Researcher: A lone tryptophan stands among the aliphatic side chains, phenylalanines and acids that line this site on an HpcH/HpaI aldolase/citrate lyase domain-containing protein from Roseobacteraceae.

The target sequence is: MDFAILDQEHGSYGPDMLASLMAGFRNGRCQPIVRVPEIRRDAFLTPLELGAAGVLVPRVETADEARSIVDFCHYAPSGSRGVSTSRAHTRFSRVNPAEYLPQANAELLIGVQIETEAALGVLDDILSVEGIDMAFIGPSDLSVSCGISSKLTSPEMATHVDAILAACKRHGKFGALQTTDWESALALVPKGLNVISATTDLAALQHGMKAALGALNTLSSAN

The starting 65-residue minibinder is: SKFFFESADQMARFIRKMFKLDVEYEQDGDLVTITGATALDADGNPVNFKLVDEDGEPVKFRLVS

The two are predicted to dock like this:
């Protein structure tokens, strides 16, 4: 079992294309995590109503942002996510909302990307927020923001990664790292690293999904 | 992707979040064996099933220290 990140930041595809991709994941073994472009209520609601297993939020820099993310993603009482009467009507007609809404909150993965120098200064503030589940570390993005080497073995990057993982551990949150440097990443497991995701694997999954969707659109057009 | 857990509780919480499954497990030292899983169907009813690897054996995790 694995997951794939569906990236709306780089996508030129609209809601219909996202819905088609999400339908493909419901029948497979891969869980769709949607990377949203910004912290807005509608940016979360669409992928969540399409059945995203989780969300990944780029450039989170404050506890207020983290609280807004939880507020937009969770149903009451821990958030203010709206229950869609048109879509929820068919899903809620046979289930007790008192059971469904807490289950949905408990099962949603909310990941935040820690990729800026500003975020590094407030890690405990961000990662203490109830409802945030995971910090996702991309050394490439972090290196650009901080003006440092992206290598996991470089002293400044290692210091930042250690600090992020220590904060995850202090607050009972999952730590995730995107890297192809498997050896260096394995050394981080005792420090609280829970997820190692290779960039190549994610790129291959995204390429395969785009190619399959493109072939389907071509067949539809030709016939 | 590869996953690493320090406790069976951490593993179960992660599986619930990432895969939307409530797992049952047995632990023998640092080895955790998934003995069952429950998910909800489209009508919200629980469905019980087994999680197995490609050889048909129960999924296992070795906890890290």
């Amino acid at each position: 079992m694995d997951f794939a990140i569906l990236d709306q930041e780089h996508g030129s595809y609209g809601p219909d294309m996202l819905a088609s991709l999400m339908a493909g994941f419901r029948n497979g073994r891969c869980q769709p995590i949607v990377r949203v472009p910004e912290i807005r209520r509608d940016a979360f609601l669409t992928p969540l109503e399409l059945g995203a297993a989780g969300v990944l939020v780029p450039r989170v820099e404050t506890a207020d942002e983290a609280r807004s993310i939880v507020d937009f993603c969770h149903y009451a009482p821990s958030g203010s996510r709206g229950v869609s009467t048109s879509r929820a009507h068919t899903r809620f007609s046979r289930v007790n909302p008192a059971e469904y809404l807490p289950q949905a909150n408990a099962e949603l993965l909310i990941g935040v990307q820690i990729e800026t120098e500003a975020a590094l200064g407030v890690l405990d503030d961000i990662l203490s927020v109830e409802g945030i589940d995971m910090a996702f570390i991309g050394p490439s993005d972090l290196s650009v923001s901080c003006g440092i080497s992206s290598k996991l073995t470089s002293p400044e990057m290692a210091t930042h990664v250690d600090a992020i993982l220590a904060a995850c551990k202090r607050h009972g949150k999952f730590g995730a790292l995107q890297t192809t440097d498997w050896e260096s990443a394995l050394a981080l497991v005792p420090k609280g690293l829970n997820v190692i995701s290779a960039t190549t694997d994610l790129a291959a999954l995204q390429h395969g999904m785009k190619a399959a969707l493109g072939a389907l659109n071509t067949l539809s057009s030709a016939n | 992707s590869k996953f690493f857990f320090e406790s069976a509780d951490q593993m179960a919480r992660f599986i619930r979040k990432m895969f939307k499954l409530d797992v049952e497990y047995e632990q023998d030292g640092d080895l955790v064996t998934i003995t069952g899983a429950t998910a909800l169907d489209a009508d919200g009813n629980p469905v019980n099933f087994k999680l197995v690897d490609e050889d048909g054996e129960p999924v296992k995790f070795r906890l890290v220290s």

How do they meet?

Modeller: All structures and binding effects here are computed, not measured. The binder's N-terminal loop pairs its backbone with target Ile196 and Asn194, beside that tryptophan, Trp182. Its first helix lies across target Phe174, Leu109 and Ile33. Each design is compared with the parent, the best design so far.

Researcher: What does R13H do in the binder's first helix?

Modeller: It ranks about the same, so the parent stays. Arginine only grazes target Gly172 and Phe174, while histidine rests against Phe174. Binder Lys17 meanwhile loses contact with target Glu107, so the small changes may cancel.

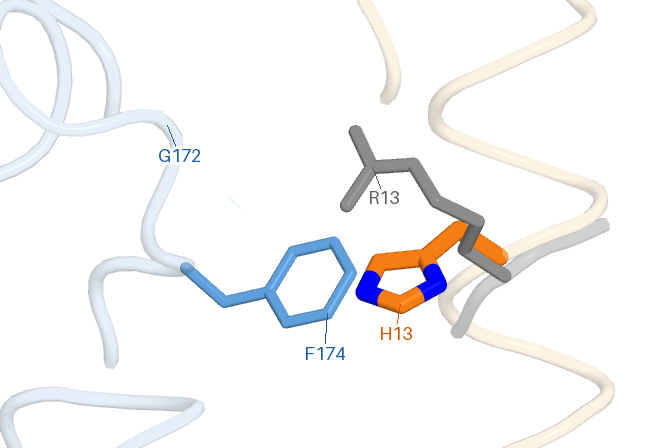
R13H near target Gly172 and Phe174, with the old side chain gray, the new one orange and target residues blue. Throughout, dashed lines are the polar contacts of just the one model drawn; some don't hold up in repeat predictions, and the text doesn't count them.

Researcher: And F3P, in the N-terminal loop?

Modeller: That ranks lower. The binder's phenylalanine lies against target Phe3 and Val195, whereas proline merely brushes target Asn194. The pose shifts, and binder Phe19 leaves target Gln31. Proline probably cannot cover this hydrophobic patch, and it also constrains the backbone.

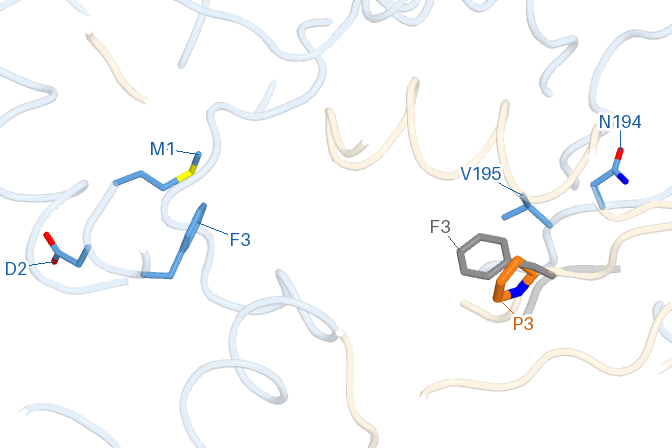
F3P with target Phe3, Asn194 and Val195.

Researcher: How does K17L + K20M fare?

Modeller: Predicted binding is far weaker, with no reliable placement of the binder. In the parent, Lys17 forms a salt bridge with target Asp133 and hydrogen bonds to the backbone of target Ala106 and Leu108, none of which leucine's side chain can make. Binder Lys20 lies against target Ala53 and Glu107. Losing positive charge near these acids is a plausible cause, though either substitution could be responsible.

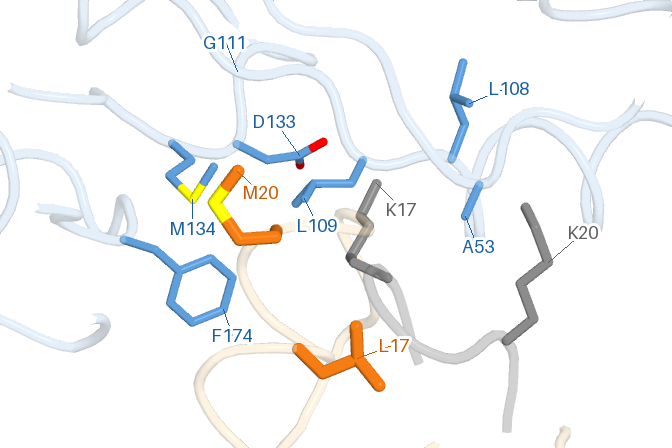
K17L + K20M laid onto the parent's pose, near target Ala53, Leu108 and Asp133.

Researcher: What about S1M + M18I?

Modeller: The design ranks lower, and its pose moves. Methionine at the N-terminus touches target Phe3, Val195 and Ser197 but gives up serine's hydrogen bonds to target Asp2. Isoleucine keeps Met18's partners, target Phe3, Ile33 and Leu109. Binder Gln10 also loses its hydrogen bond to target Asn194, so the added hydrophobic contact may not repay the polar losses.

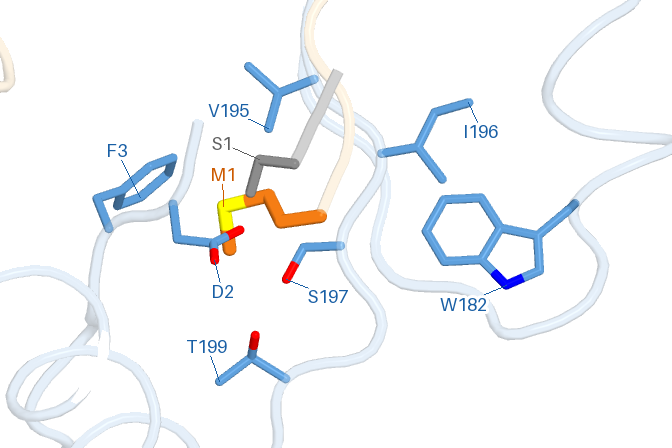
S1M with target Asp2, Phe3, Val195 and Ser197.

Researcher: Q10P + R13K changes the first helix twice. What happens?

Modeller: It ranks far lower, and its docking is uncertain. Binder Gln10 normally rests on target Phe174 and hydrogen bonds to target Asn194. Proline lacks that amide and tends to disrupt helices, making it a likelier cause than lysine replacing the lightly engaged Arg13, but the two are not separated.

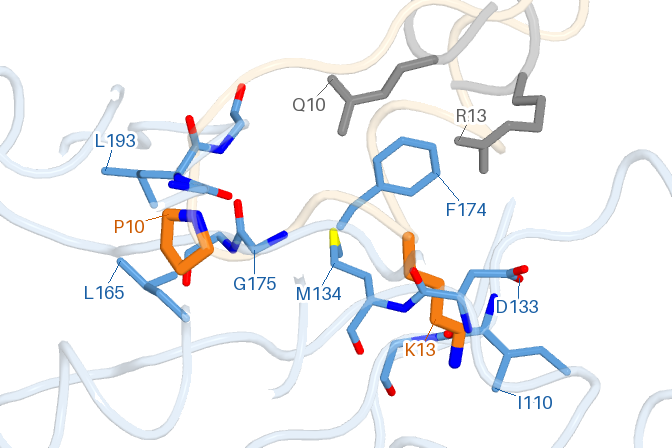
Q10P + R13K laid onto the parent's pose, near target Phe174 and Asn194.

Researcher: Does D43E, in a later loop, matter?

Modeller: The ranking is essentially unchanged, and the parent stays. Aspartate just reaches target Arg94 and Val95, and the longer glutamate finds no lasting partner. There seems little to lose here in this parent.

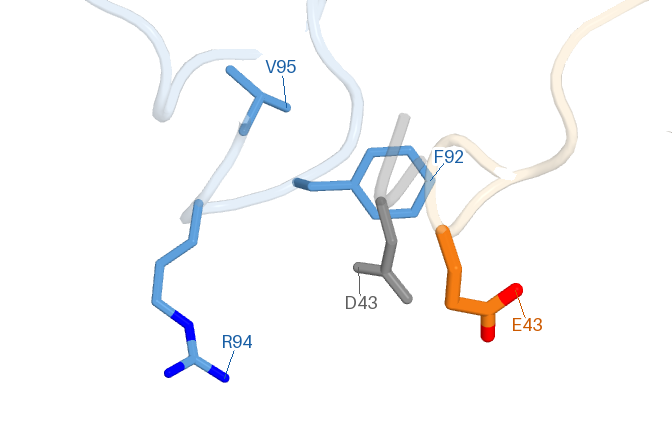
D43E near target Arg94 and Val95.

Researcher: What comes of K2E + D22T?

Modeller: It ranks higher and becomes the parent. Glutamate keeps lysine's contact with target Trp182 and its backbone pairing with target Ile196. Position 22, in the binder's first strand, trades a faint contact with target Gln103 for one with Glu107. Binder Arg16 gains a salt bridge to target Glu107 as Lys17 leaves that residue. The bridge may explain the gain, though neither substitution can be credited alone.

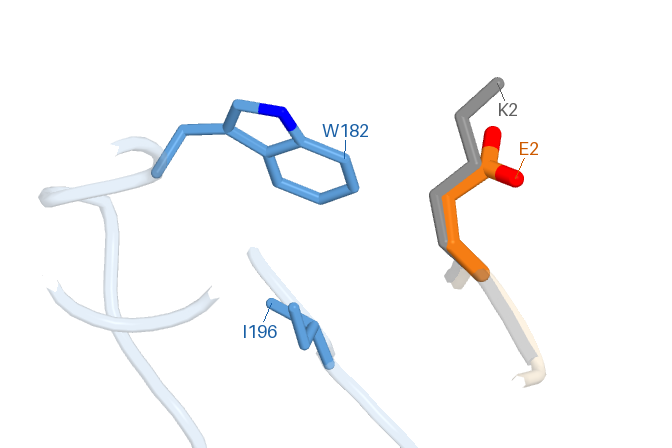
K2E with target Trp182 and Ile196.

Researcher: And F4Y + M18V on that parent?

Modeller: Predicted binding is much weaker. Tyrosine preserves Phe4's contacts with target Leu186, Val189, Asn194 and Ile196. The short valine, however, keeps only target Leu109, losing Phe3 and Ile33, and binder Leu40 leaves target Gln103. An underfilled patch at position 18 is the visible suspect, although tyrosine's hydroxyl could also be costly among hydrophobic neighbours.

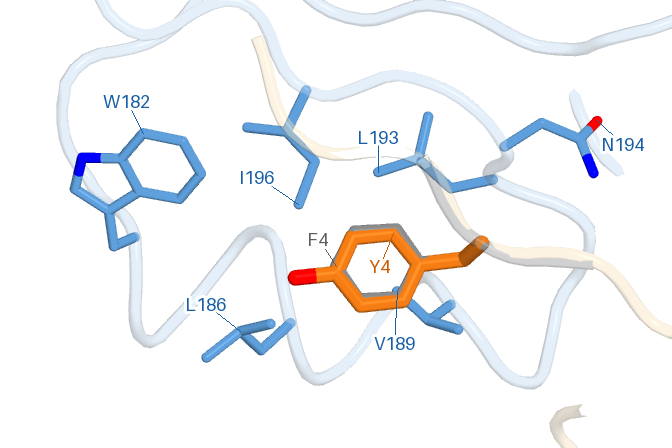
F4Y with target Leu186, Val189, Asn194 and Ile196.

Researcher: How about two aromatics, S1F + K20Y?

Modeller: This ranks far lower, without a dependable binding pose. The parent's Ser1 touches target Phe3, and its Lys20 touches target Ala53 and Glu107. Either ring might be too bulky, and tyrosine removes a positive charge beside an acid.

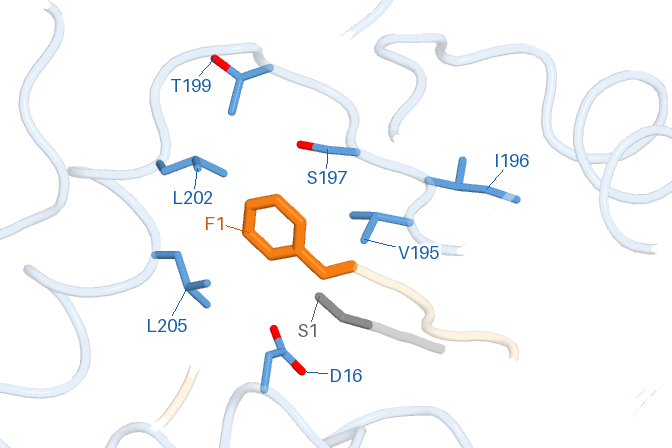
S1F with target Val195, Ile196 and Ser197.

Researcher: What does L40R + V52L + E54D give?

Modeller: Stronger predicted binding, so all three carry forward. In the binder's second strand, arginine keeps leucine's contact with target Gln103 and adds a hydrogen bond, which suits that amide. Loop positions 52 and 54 have no steady partner before or after, though neighbouring binder Leu51 now reaches target Met1. Arginine is the most direct explanation, but it is not isolated.

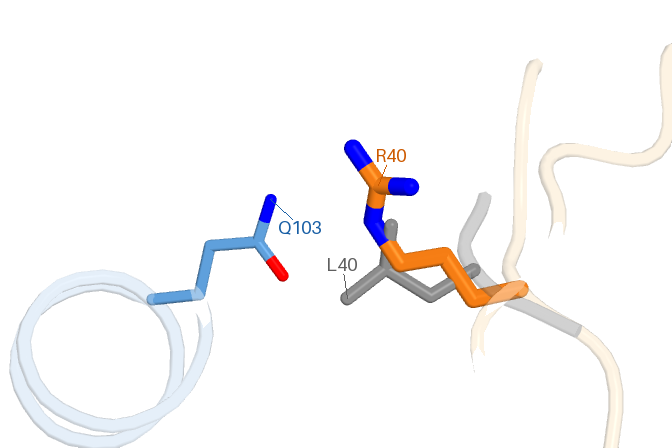
L40R with target Gln103.

Researcher: And E2S + K20E + D43P?

Modeller: The combination ranks lower. Serine retains the contacts with target Trp182 and Ile196. Glutamate at 20 loses target Ala53 and puts a negative charge against target Glu107, while proline removes the salt bridge that binder Asp43 makes with target Arg94 in this parent. Binder Leu51 also leaves target Met1. These costs apparently outweigh a new backbone hydrogen bond from binder Met18 to target Gln31.

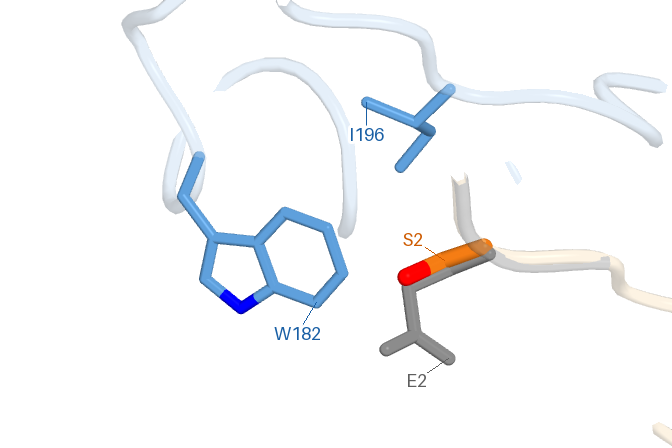
E2S with target Trp182 and Ile196.

Researcher: Where does Q10N + I15F + F19Y land?

Modeller: Lower than the parent. The shorter asparagine loses Gln10's hydrogen bond to target Asn194 and hardly reaches target Phe174. Phenylalanine at 15, like isoleucine, only skims target Met1. Tyr19 stays against target Met1 and Gln31 and hydrogen bonds to the backbone of target Asp2. Binder Lys17 gains a backbone partner in target Asn105, but Lys20 leaves target Ala53 and Leu51 leaves target Met1. Lost reach at position 10 may be part of the cost.

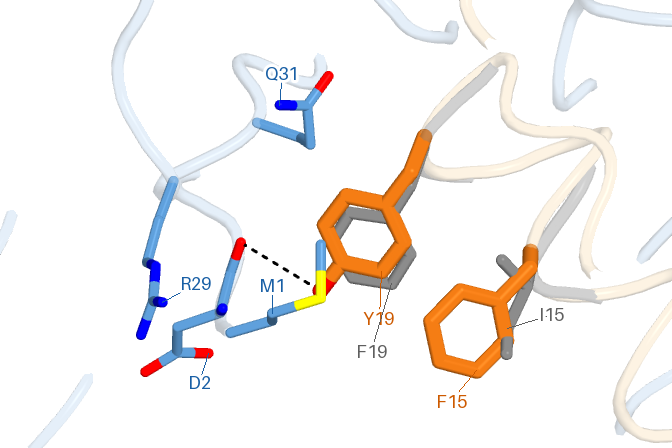
I15F + F19Y with target Met1, Asp2 and Gln31.

Researcher: What about I15H alone, in the first helix?

Modeller: It ranks higher and is the new parent. Histidine makes no persistent target contact, where isoleucine grazed target Met1. Binder Lys17 gains the hydrogen bond to target Asn105's backbone, and Leu51 loses target Met1. The previous design shows both shifts yet ranks lower, so the contacts do not clearly explain this gain.

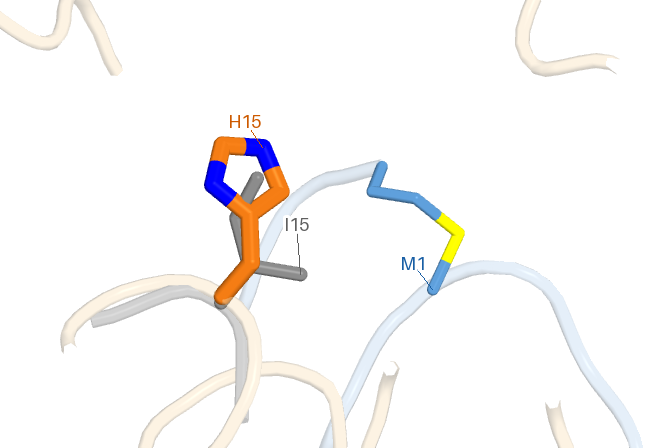
I15H near target Met1.

Researcher: How does R13F + R16Y compare?

Modeller: Predicted binding is far weaker, and no convincing pose emerges. In this parent Arg13 rests on target Phe174 and Arg16 forms a salt bridge with target Glu107. Tyrosine cannot supply that charge. Since position 13 accepts histidine, I suspect position 16 more, without excluding the phenylalanine.

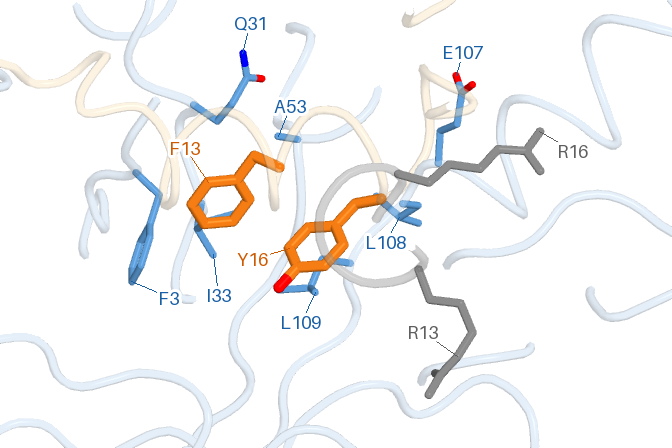
R13F + R16Y laid onto the parent's pose, near target Glu107 and Leu109.

Researcher: And E2D + R13H?

Modeller: It ranks level with the parent, which stays. Aspartate holds the same contacts with target Trp182 and Ile196, and histidine takes over arginine's contact with target Phe174. Binder Lys17 adds a hydrogen bond to target Ala106's backbone and Leu51 regains target Met1, without evident benefit.

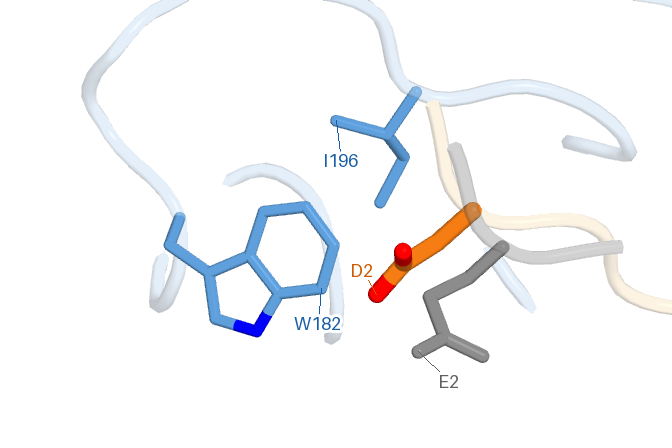
E2D with target Trp182 and Ile196.

Researcher: What is the effect of R16G + F19M?

Modeller: A far lower rank, with the binder's position unresolved. Glycine removes Arg16's salt bridge to target Glu107 and can loosen a helix. Methionine replaces the ring that lies against target Met1, Asp2 and Gln31. Either loss could matter.

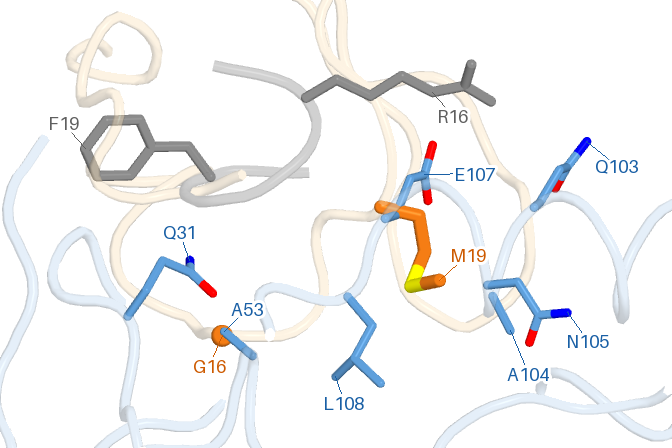
R16G + F19M laid onto the parent's pose, near target Gln31 and Glu107.

Researcher: What does F5L do in the N-terminal loop?

Modeller: It ranks far lower and yields no trustworthy pose. Binder Phe5 scarcely touches target Asn194, so its target contacts do not explain this. The ring may instead support the binder's own fold, holding the loop in place.

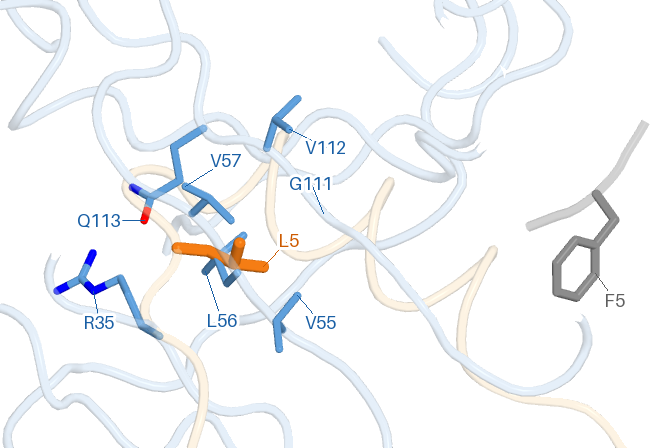
F5L laid onto the parent's pose, with target Arg35, Val55 and Val57.

Researcher: And E2Y + E6D + K20R?

Modeller: Predicted binding is stronger, and these substitutions are kept. Arginine retains lysine's contacts with target Ala53 and Glu107, adding hydrogen bonds to target Gln31 and the backbone of target Gly51. Tyrosine keeps the contacts with target Trp182 and Ile196, while the shorter Asp6 loses glutamate's salt bridge to target Lys169. Arginine's extra hydrogen bond donors offer a plausible reason, though tyrosine's ring against the tryptophan may contribute.

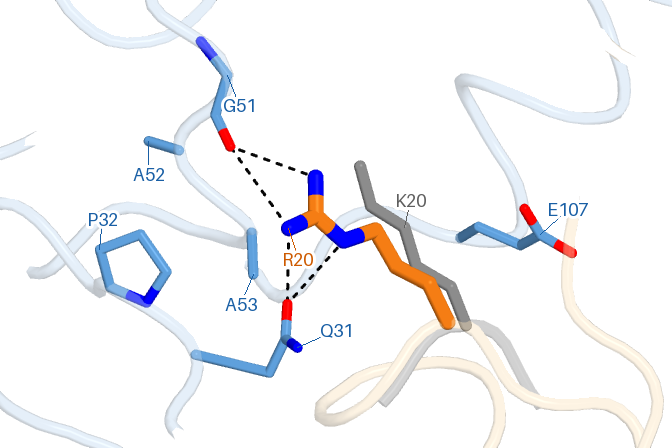
K20R with target Gln31, Gly51, Ala53 and Glu107.

Researcher: Which design is best overall?

Modeller: That one, which ranks far higher than the start and has a confidently predicted interface. It carries K2Y + E6D + I15H + K20R + D22T + L40R + V52L + E54D.

Its sequence is: SYFFFDSADQMARFHRKMFRLTVEYEQDGDLVTITGATARDADGNPVNFKLLDDDGEPVKFRLVS

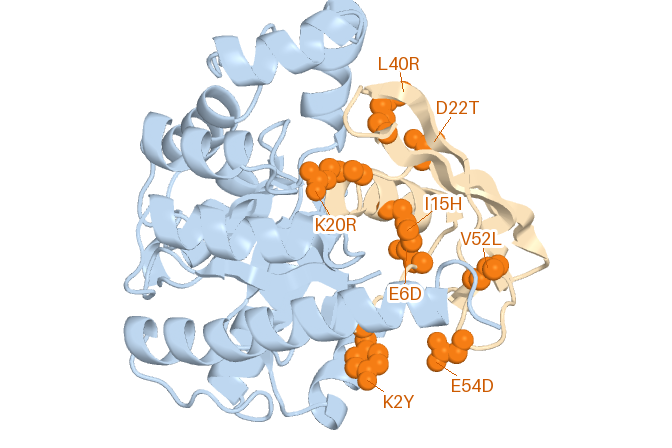
The final complex, with the target pale blue, the binder pale orange and side chains that differ from the start as orange spheres.

Researcher: So what does this target want from a binder?

Modeller: The predictions favor hydrophobic cover bordered by polar anchors. Binder Phe3 covers target Phe3 and Val195, Phe4 meets target Leu186, Val189 and Ile196, and Phe14 lies on target Phe174. The long Met18 spans target Phe3, Ile33 and Leu109, with Phe19 against target Met1 and Gln31. Position 2 pairs through its backbone, which probably explains why varied side chains keep its contacts.

Around this, they favor Lys17 at target Asp133, Arg16 at target Glu107, Arg20 at target Gln31 and Gly51, and Arg40 at target Gln103. Gln10 reaches target Asn194, and the small Ser1 bonds to target Asp2. Binder Phe5 is worth keeping, and histidine is preferred at 15, although neither has much target contact.

They disfavor proline at 3 and leucine at 5. With less certainty, because these come in combinations, they argue against bulk at 1, proline or a shorter amide at 10, beta-branched residues at 18, and removing positive charge at 16, 17 or 20.